Interviewer: The binder covers a patch of the target where neighboring helices expose hydrophobic side chains beside an acidic loop. The target is the peptide methionine sulfoxide reductase MsrA from an unclassified Streptomyces.

Target sequence: MSSNEQILTLGPGCFWSFDAVARRTPGITSSVAGYAGDDGPPPDYAAYQRSGHNPQKFVEAVQVTFQPDEVSIEEILVLFFQSHDPTTPNQSGADRGSIYHSTIFYSDEHQRAAAEKIMDLVRQKLDGDIVTDVRPSGQFIVADADQQDFYNKHRYEPYCRSVIQPKLRTLGLEVN

Starting minibinder, 64 residues: EEEEEEEEEEEEDEDEKERREARMKARFLRTLYNLFGGGVPDPSPEEEAERMEMVERIYEEIMQ

Modelled complex:
Amino acid sequence: MSSNEQILTLGPGCFWSFDAVARRTPGITSSVAGYAGDDGPPPDYAAYQRSGHNPQKFVEAVQVTFQPDEVSIEEILVLFFQSHDPTTPNQSGADRGSIYHSTIFYSDEHQRAAAEKIMDLVRQKLDGDIVTDVRPSGQFIVADADQQDFYNKHRYEPYCRSVIQPKLRTLGLEVN
Amino acid sequence: EEEEEEEEEEEEDEDEKERREARMKARFLRTLYNLFGGGVPDPSPEEEAERMEMVERIYEEIMQ
């Protein structure tokens, strides 16, 4: 592991899509799907399903490790905004619920400043209300193994064909 | 001869750095074009030039 590597945690709505993008991005050396939220008790998935109970505000997230001299944090953040709809609270496309809220987690002031800079730019250049939260990092809980590298394992399933493949094509990234 | 060899090595390092930086910039410009420059399909040459100019200004704003 390079000593210059950095870690960034992003809530892009459904984590399958951005995980596929990240794994195809030169300079990103690791992509891990999981759940990110405030410090405290782990997520109570049964209570969430029953009533939307989510006091630590967990979201589906992708934690990436990257080489800053191969890909900038700014480019990763632009790819993040390309990968999902950042204009709908507690939702990303057809995925509804607070775990799909658009979120950027920062671990230091450099990351926070970069997030705010790209947020301001996206607001100015796109006609839309960006609802993305910029939050300090807390817990990250790695998703089950069958959630990792989901697109490459399941590329012919309906979600991968109808949602993920068009995104990869639009970004000029390898579909197969 | 020794000075020429040293100068050639320094020029290769600068050439390699310049090529790497150019590839990184080209990739980022393509990413920015996908987010900000897309629009109606089949833009005229004038429309494409305007989109690219906008995208290059965005890049400069970000990287300064």
């Amino acid at each position: 592991m390079s000593s210059n590597e950095q870690i960034l945690t992003l809530g892009p709505g459904c984590f399958w899509s951005f995980d596929a993008v990240a794994r195809r991005t030169p300079g990103i050396t690791s992509s891990v799907a999981g759940y990110a939220g405030d410090d405290g008790p782990p997520p109570d998935y049964a209570a969430y399903q029953r009533s939307g109970h989510n006091p630590q505000k967990f979201v589906e997230a992708v934690q990436v490790t990257f080489q800053p001299d191969e890909v900038s944090i700014e480019e990763i953040l632009v790819l993040f905004f390309q990968s999902h709809d950042p204009t709908t609270p507690n939702q990303s496309g057809a995925d509804r619920g607070s775990i799909y809220h658009s979120t950027i987690f920062y671990s230091d002031e450099h990351q926070r400043a970069a997030a705010e800079k790209i947020m301001d730019l996206v607001r100015q250049k796109l006609d839309g209300d960006i609802v993305t939260d910029v939050r300090p990092s807390g817990q990250f809980i790695v998703a089950d193994a069958d959630q990792q590298d989901f697109y490459n394992k399941h590329r012919y399933e309906p979600y991968c064909r109808s949602v993920i493949q068009p995104k990869l094509r639009t970004l000029g990234l390898e579909v197969n | 001869e020794e000075e020429e060899e040293e100068e050639e090595e320094e020029e290769e390092d600068e050439d390699e750095k310049e090529r790497r930086e150019a590839r990184m910039k080209a990739r980022f410009l393509r990413t920015l074009y996908n987010l900000f420059g897309g629009g109606v399909p089949d833009p005229s040459p004038e429309e494409e030039a305007e989109r690219m100019e906008m995208v290059e200004r965005i890049y400069e704003e970000i990287m300064q």

How do they meet?

Designer: The binder's first helix runs from the target's D69 and E70, past E75 and V78, toward K125. Its second helix rests against the target's K117, I118 and L121. All structures here are predicted, and every outcome is computed from them rather than measured.

Interviewer: Each trial mutates the best binder so far, the reference. What happens with R20V/R27K/F36Y?

Designer: Binder R20 grazes the target's D69 and E70. R27 touches P26, hydrogen-bonds to the E70 backbone and forms a salt bridge with E75, while F36 lies against L121, V122 and K125. Computed binding goes down sharply. The model cannot place this variant reliably, and the blame cannot be assigned to any one mutation.

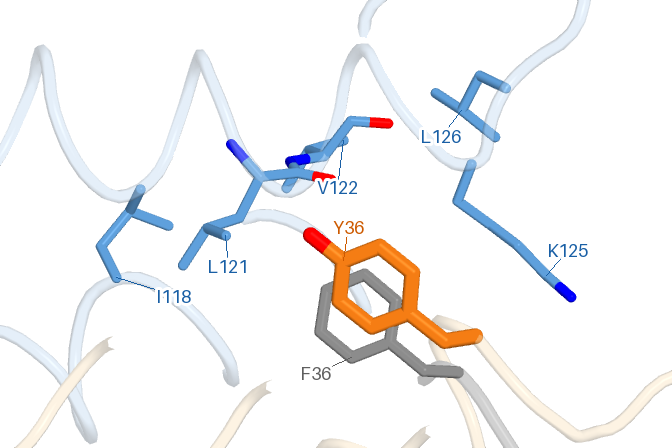
F36Y near target L121, V122 and K125, with the old side chain gray, the new one orange and target residues blue. The close-ups each come from a single predicted structure, whose polar contacts are dashed; the discussion ignores those that don't recur across predictions.

Interviewer: And R27A alone?

Designer: This removes the arginine that reaches target P26, E70 and E75. Predicted affinity is far lower, with no dependable pose. Alanine offers neither charge nor a side-chain hydrogen bond, which this acidic patch probably needs.

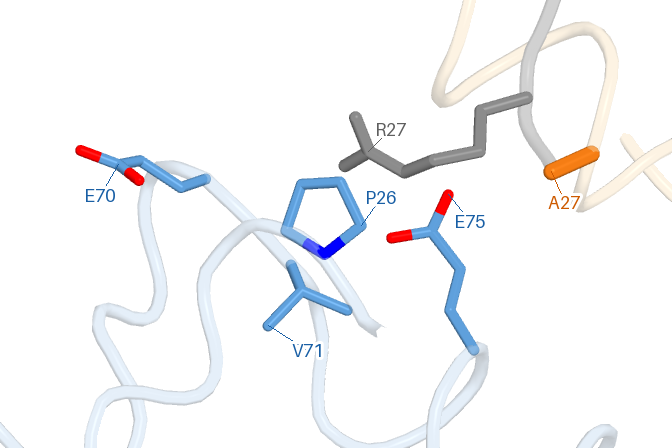
R27A beside target P26, E70 and E75.

Interviewer: What about F28Y?

Designer: Binder F28 rests on target E74, E75 and V78. The variant is a much poorer predicted binder, and its position is unresolved. Tyrosine adds only a hydroxyl, so the site may lack room for it or a way to satisfy it.

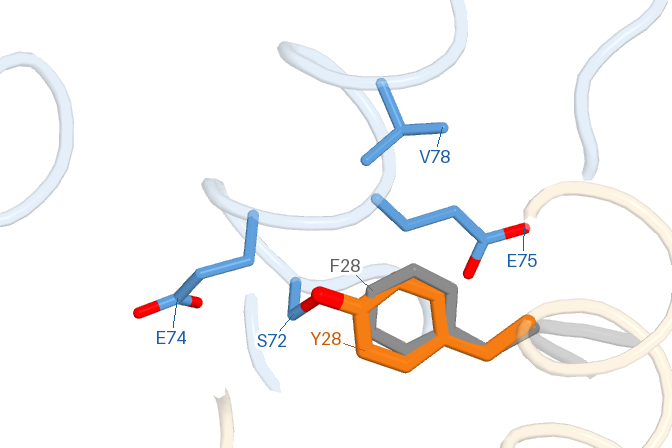
F28Y beside target E74, E75 and V78.

Interviewer: Suppose that position takes F28H.

Designer: The ring against E74, E75 and V78 becomes smaller and more polar. By the model, the design is less likely to bind, though the drop is milder than with tyrosine. No trustworthy pose emerges. The site may prefer a wholly nonpolar ring.

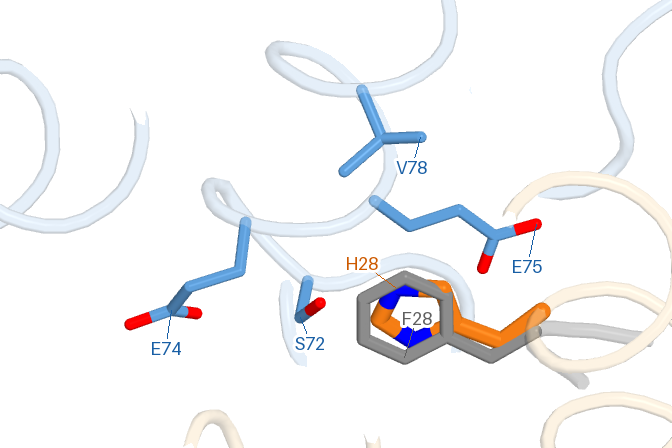
F28H with target E74, E75 and V78.

Interviewer: How does L35H fare?

Designer: Binder L35 touches target V78 and Q82. Computed binding is about unchanged. Histidine keeps those contacts, reaches F81 and hydrogen-bonds to Q82. The cost of partly burying a polar ring may offset those gains.

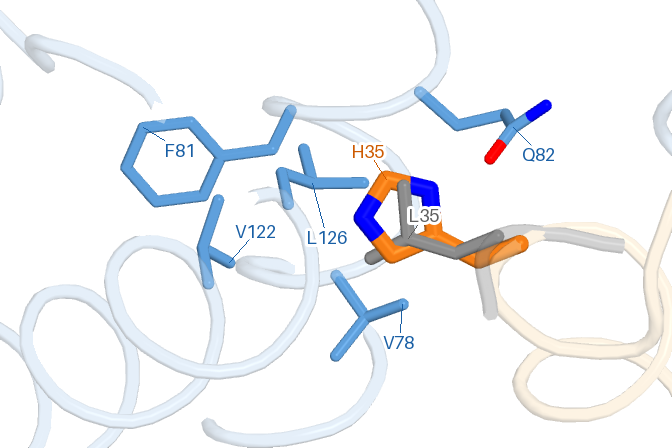
L35H near target V78, F81 and Q82.

Interviewer: What does E61W do on the second helix?

Designer: Binder E61 only brushes target L121. Predicted affinity is higher, and this becomes the reference. Tryptophan lies against K117 and L121, where its broad ring probably covers the leucine and the lysine's hydrocarbon stem better than glutamate can.

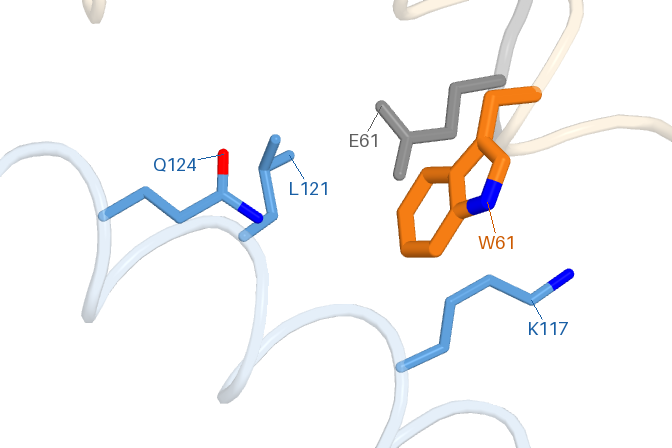
E61W beside target K117 and L121.

Interviewer: And its neighbor, with I62K?

Designer: Binder I62 contacts target E74, I118 and L121, and its backbone hydrogen-bonds to K117. Computed binding goes down steeply, leaving no credible pose. A charge is probably unwelcome against those hydrophobic side chains, even with E74 nearby.

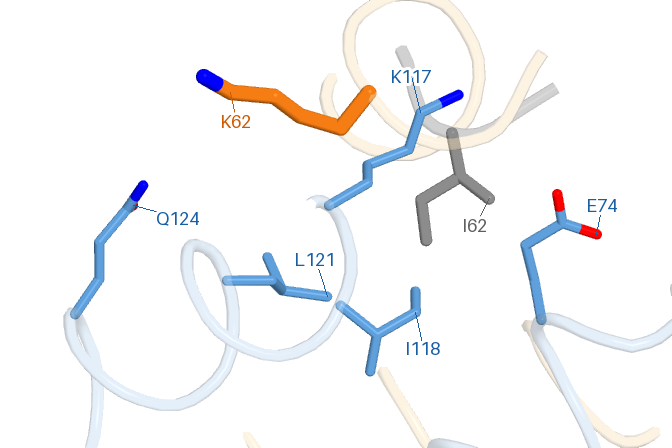
I62K overlaid on the earlier pose, near target E74, K117, I118 and L121.

Interviewer: What comes of L32Y?

Designer: In the reference, binder L32 makes only glancing contact with target V78 and L121. The variant is far less likely to bind, by the model, and has no settled placement. Such light contacts don't explain the loss, though tyrosine might crowd the interface or the binder's own helices.

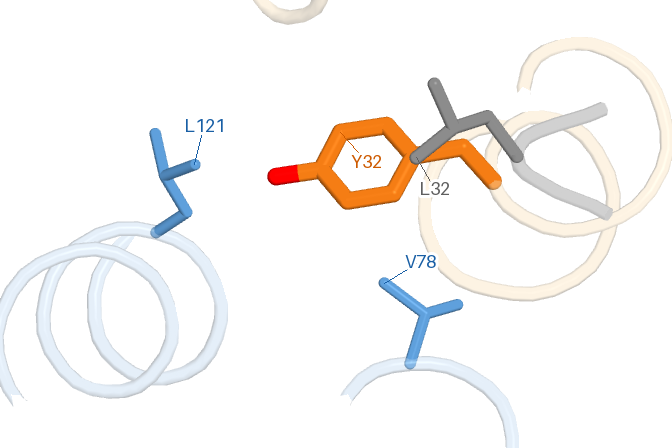
L32Y near target V78 and L121.

Interviewer: How about L35F?

Designer: The leucine still sits on target V78 and Q82. This is a better predicted binder, and F35 joins W61 in the reference. Phenylalanine keeps those contacts and extends to V122 and K125, with a backbone hydrogen bond to K125. A large nonpolar ring seems to span the two target helices better than leucine or histidine.

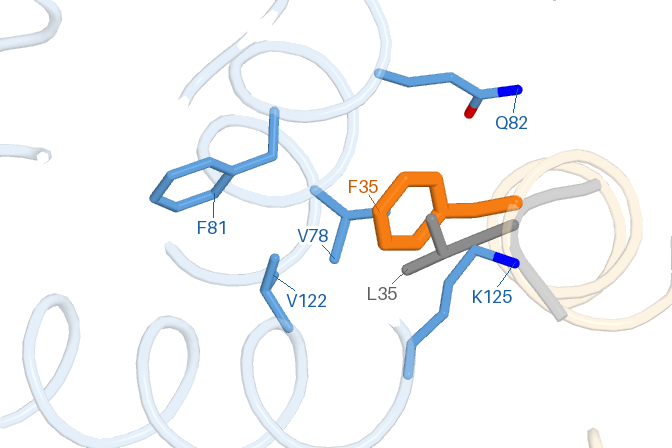
L35F among target V78, Q82, V122 and K125.

Interviewer: What about E3P?

Designer: Binder E3, in the N-terminal loop, has no lasting contact with the target. Predicted affinity stays about level. Proline makes no steady contact either, which probably explains the indifference.

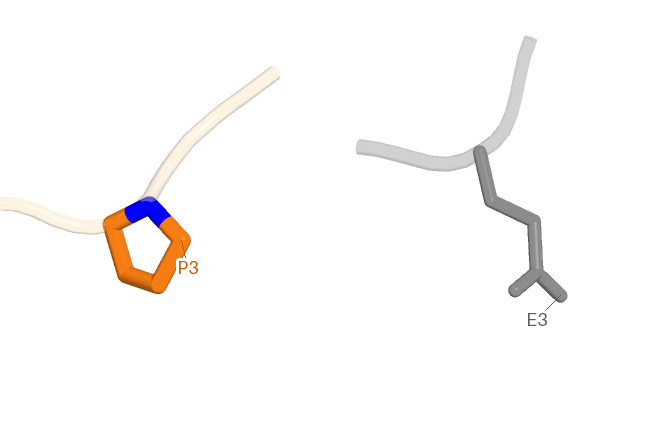
E3P with the old binder overlaid on the new pose and no target residue close enough to draw.

Interviewer: Back on the first helix, what does T31Y do?

Designer: Binder T31 hydrogen-bonds to target E75 and nestles against V78 and L79. Computed binding goes down. Tyrosine touches E75 and L79 but loses the hydrogen bond and V78. Binder R27 regains a salt bridge with E75, absent in the reference, but M24 loses target V71 and S72, and F35 loses V78. The bulky ring may be shifting the helix.

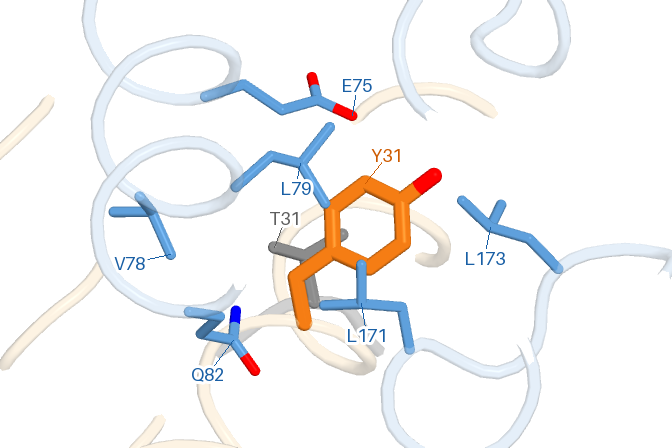
T31Y near target E75, V78 and L79.

Interviewer: And T31L?

Designer: It replaces the same threonine against E75, V78 and L79. The design is about as likely to bind, by the model, so T31 stays. Leucine keeps V78 and L79 but gives up E75, which again pairs with binder R27. Binder N34 loses a hydrogen bond to the target's L171 backbone. Threonine's hydrogen bond appears dispensable if the replacement fits.

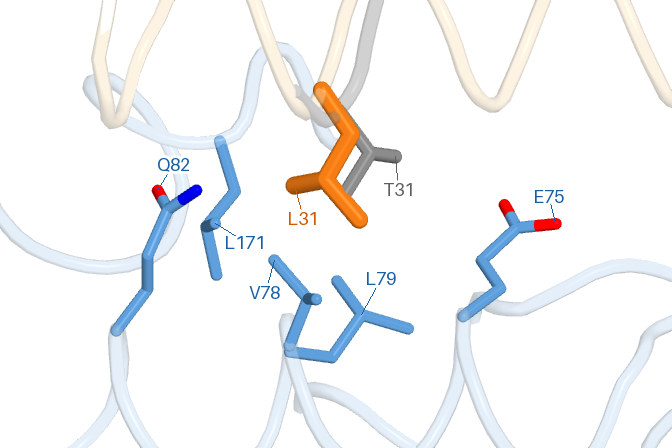
T31L near target E75, V78 and L79.

Interviewer: Take F28N/F35I/M63Y together.

Designer: Binder F28 now lies on target E74 and E75, F35 spans V78, Q82, V122 and K125, and M63 has no regular partner. Predicted affinity is much lower, and the pose is uncertain. Losing both rings is a plausible cause, but the effects cannot be separated.

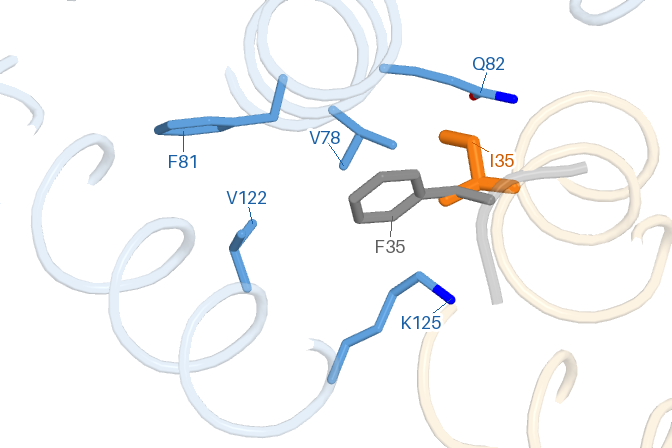
F35I overlaid on the earlier pose, near target V78, Q82, V122 and K125.

Interviewer: What does F28L do by itself?

Designer: It replaces the ring on target E74 and E75 with a branched nonpolar chain. The result is a far poorer predicted binder. Leucine touches only E75. Binder R27 picks up its E75 salt bridge, but L32 loses target V78 and N34 loses its bond to L171. Alongside tyrosine and histidine, this suggests that both phenylalanine's shape and its nonpolar character matter.

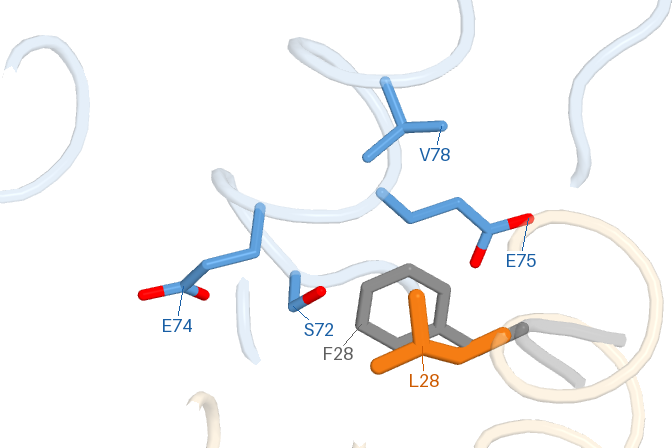
F28L beside target E74, E75 and V78.

Interviewer: How does M24Y/F36R/I62Y turn out?

Designer: Binder M24 lies along the target loop from D69 to S72, F36 touches L121 and K125, and I62 meets E74, K117 and I118, as well as L121. Computed binding goes down a long way, with no convincing placement. Arginine may be repelled by K125, or either tyrosine may fit badly; this trial cannot say which.

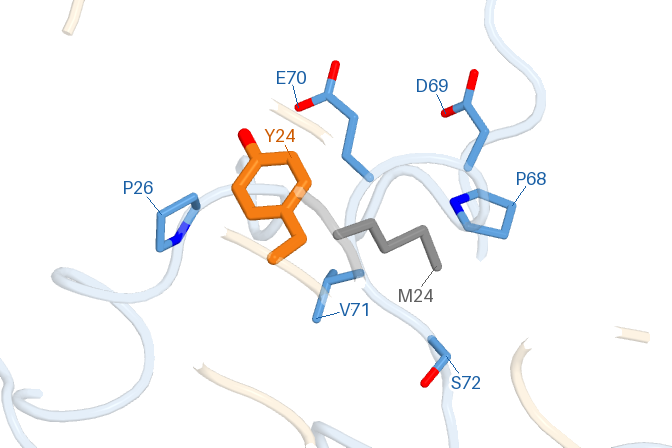
M24Y beside target D69, E70, V71 and S72.

Interviewer: And R20Y/F28Y/F35L?

Designer: Binder R20 now touches target D69 and E70 and hydrogen-bonds to the D69 backbone. F28 rests on E74 and E75, and F35 reaches from V78 to K125. The model rates binding as much less likely and finds no firm pose. F28Y is already damaging alone, and F35L undoes an earlier gain, so the role of R20Y remains unknown.

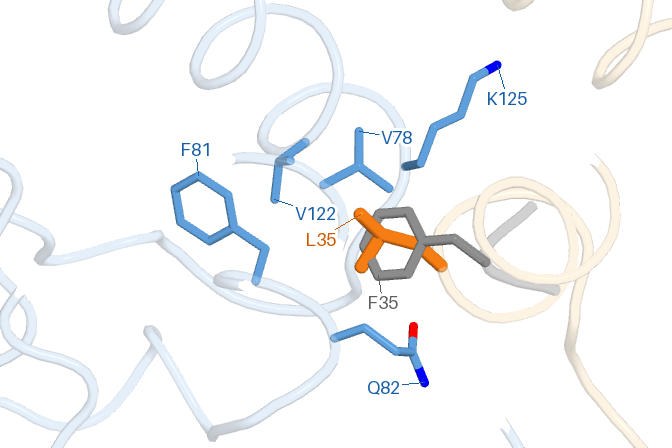
F35L near target V78, Q82, V122 and K125.

Interviewer: What about F28A/T31K/F35I?

Designer: These replace the binder's ring on target E74 and E75, its threonine by E75, V78 and L79, and its ring between V78 and K125. Predicted affinity is far lower, and the complex is poorly defined. Less nonpolar surface and a charge near V78 and L79 could both contribute.

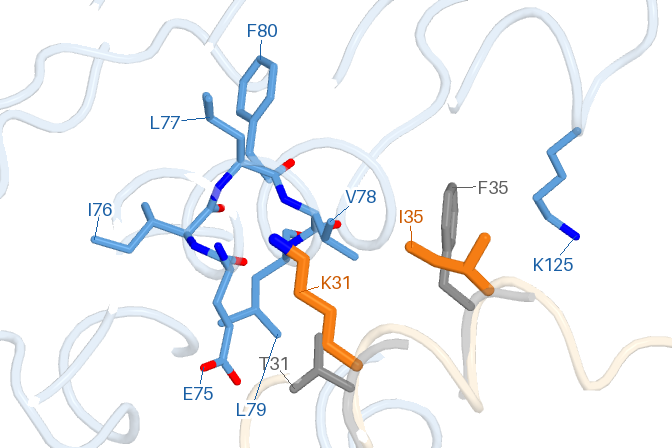
F35I and T31K overlaid on the earlier pose, near target E75, V78, L79 and K125.

Interviewer: Does E9T change anything?

Designer: Binder E9 is a loop residue with no consistent target partner. Computed binding holds about steady. Threonine finds no partner either, so the interface seems unaffected.

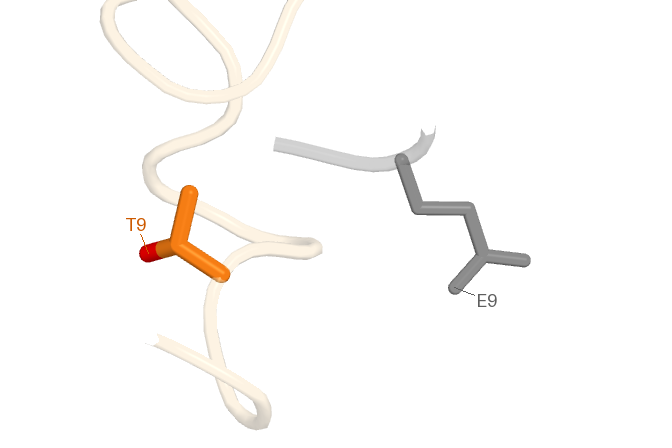
E9T with the old binder overlaid on the new pose and no target residue near enough to show.

Interviewer: And E11P/M24K/G38E?

Designer: Binder E11 and G38 sit in loops without stable target contacts, while M24 lines target D69 through S72. Computed binding goes up, and all three are carried forward. K24 keeps the loop contacts and hydrogen-bonds to the target's P68 backbone. E38 forms a salt bridge with K125, and P11 stays uninvolved. Binder R27 gains a salt bridge with E70, while I62 loses L121. Better charge matching at both ends of the patch is a likely reason, though no mutation is tested alone.

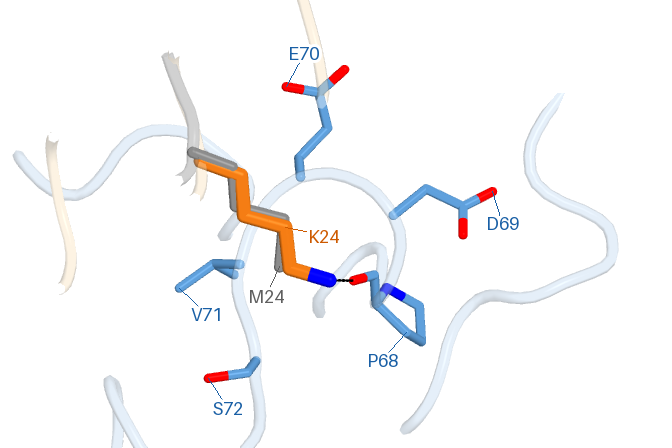
M24K beside target P68, D69, E70, V71 and S72.

Interviewer: Which design is best overall?

Designer: That one, carrying E11P/M24K/L35F/G38E/E61W. It is a far better predicted binder than the start, with a confidently modelled interface.

Final sequence: EEEEEEEEEEPEDEDEKERREARKKARFLRTLYNFFGEGVPDPSPEEEAERMEMVERIYEWIMQ

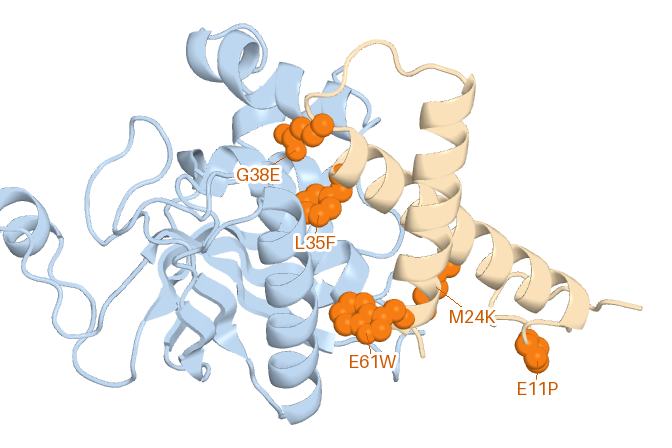
The final complex, with the target pale blue, the binder pale orange and side chains that differ from the start as orange spheres.

Interviewer: So what does this target want from a binder?

Designer: The predictions favor a nonpolar center flanked by complementary charges. In the center, binder F28 covers target E74, E75 and V78, and no tested substitute matches it. F35 bridges V78 and V122, while position 31 suits threonine or leucine. Binder F36, I58, W61 and I62 cover the target helix from K117 to K125, with a gain traceable to tryptophan at 61.

At the acidic loop, the predictions favor R27, accompanied by R20 and K24, and at the opposite end E38 faces target K125. The evidence for K24 and E38 comes only from their combined trial. The predictions argue against alanine at 27, replacing F28, tyrosine at 31 or 32, and lysine at 62.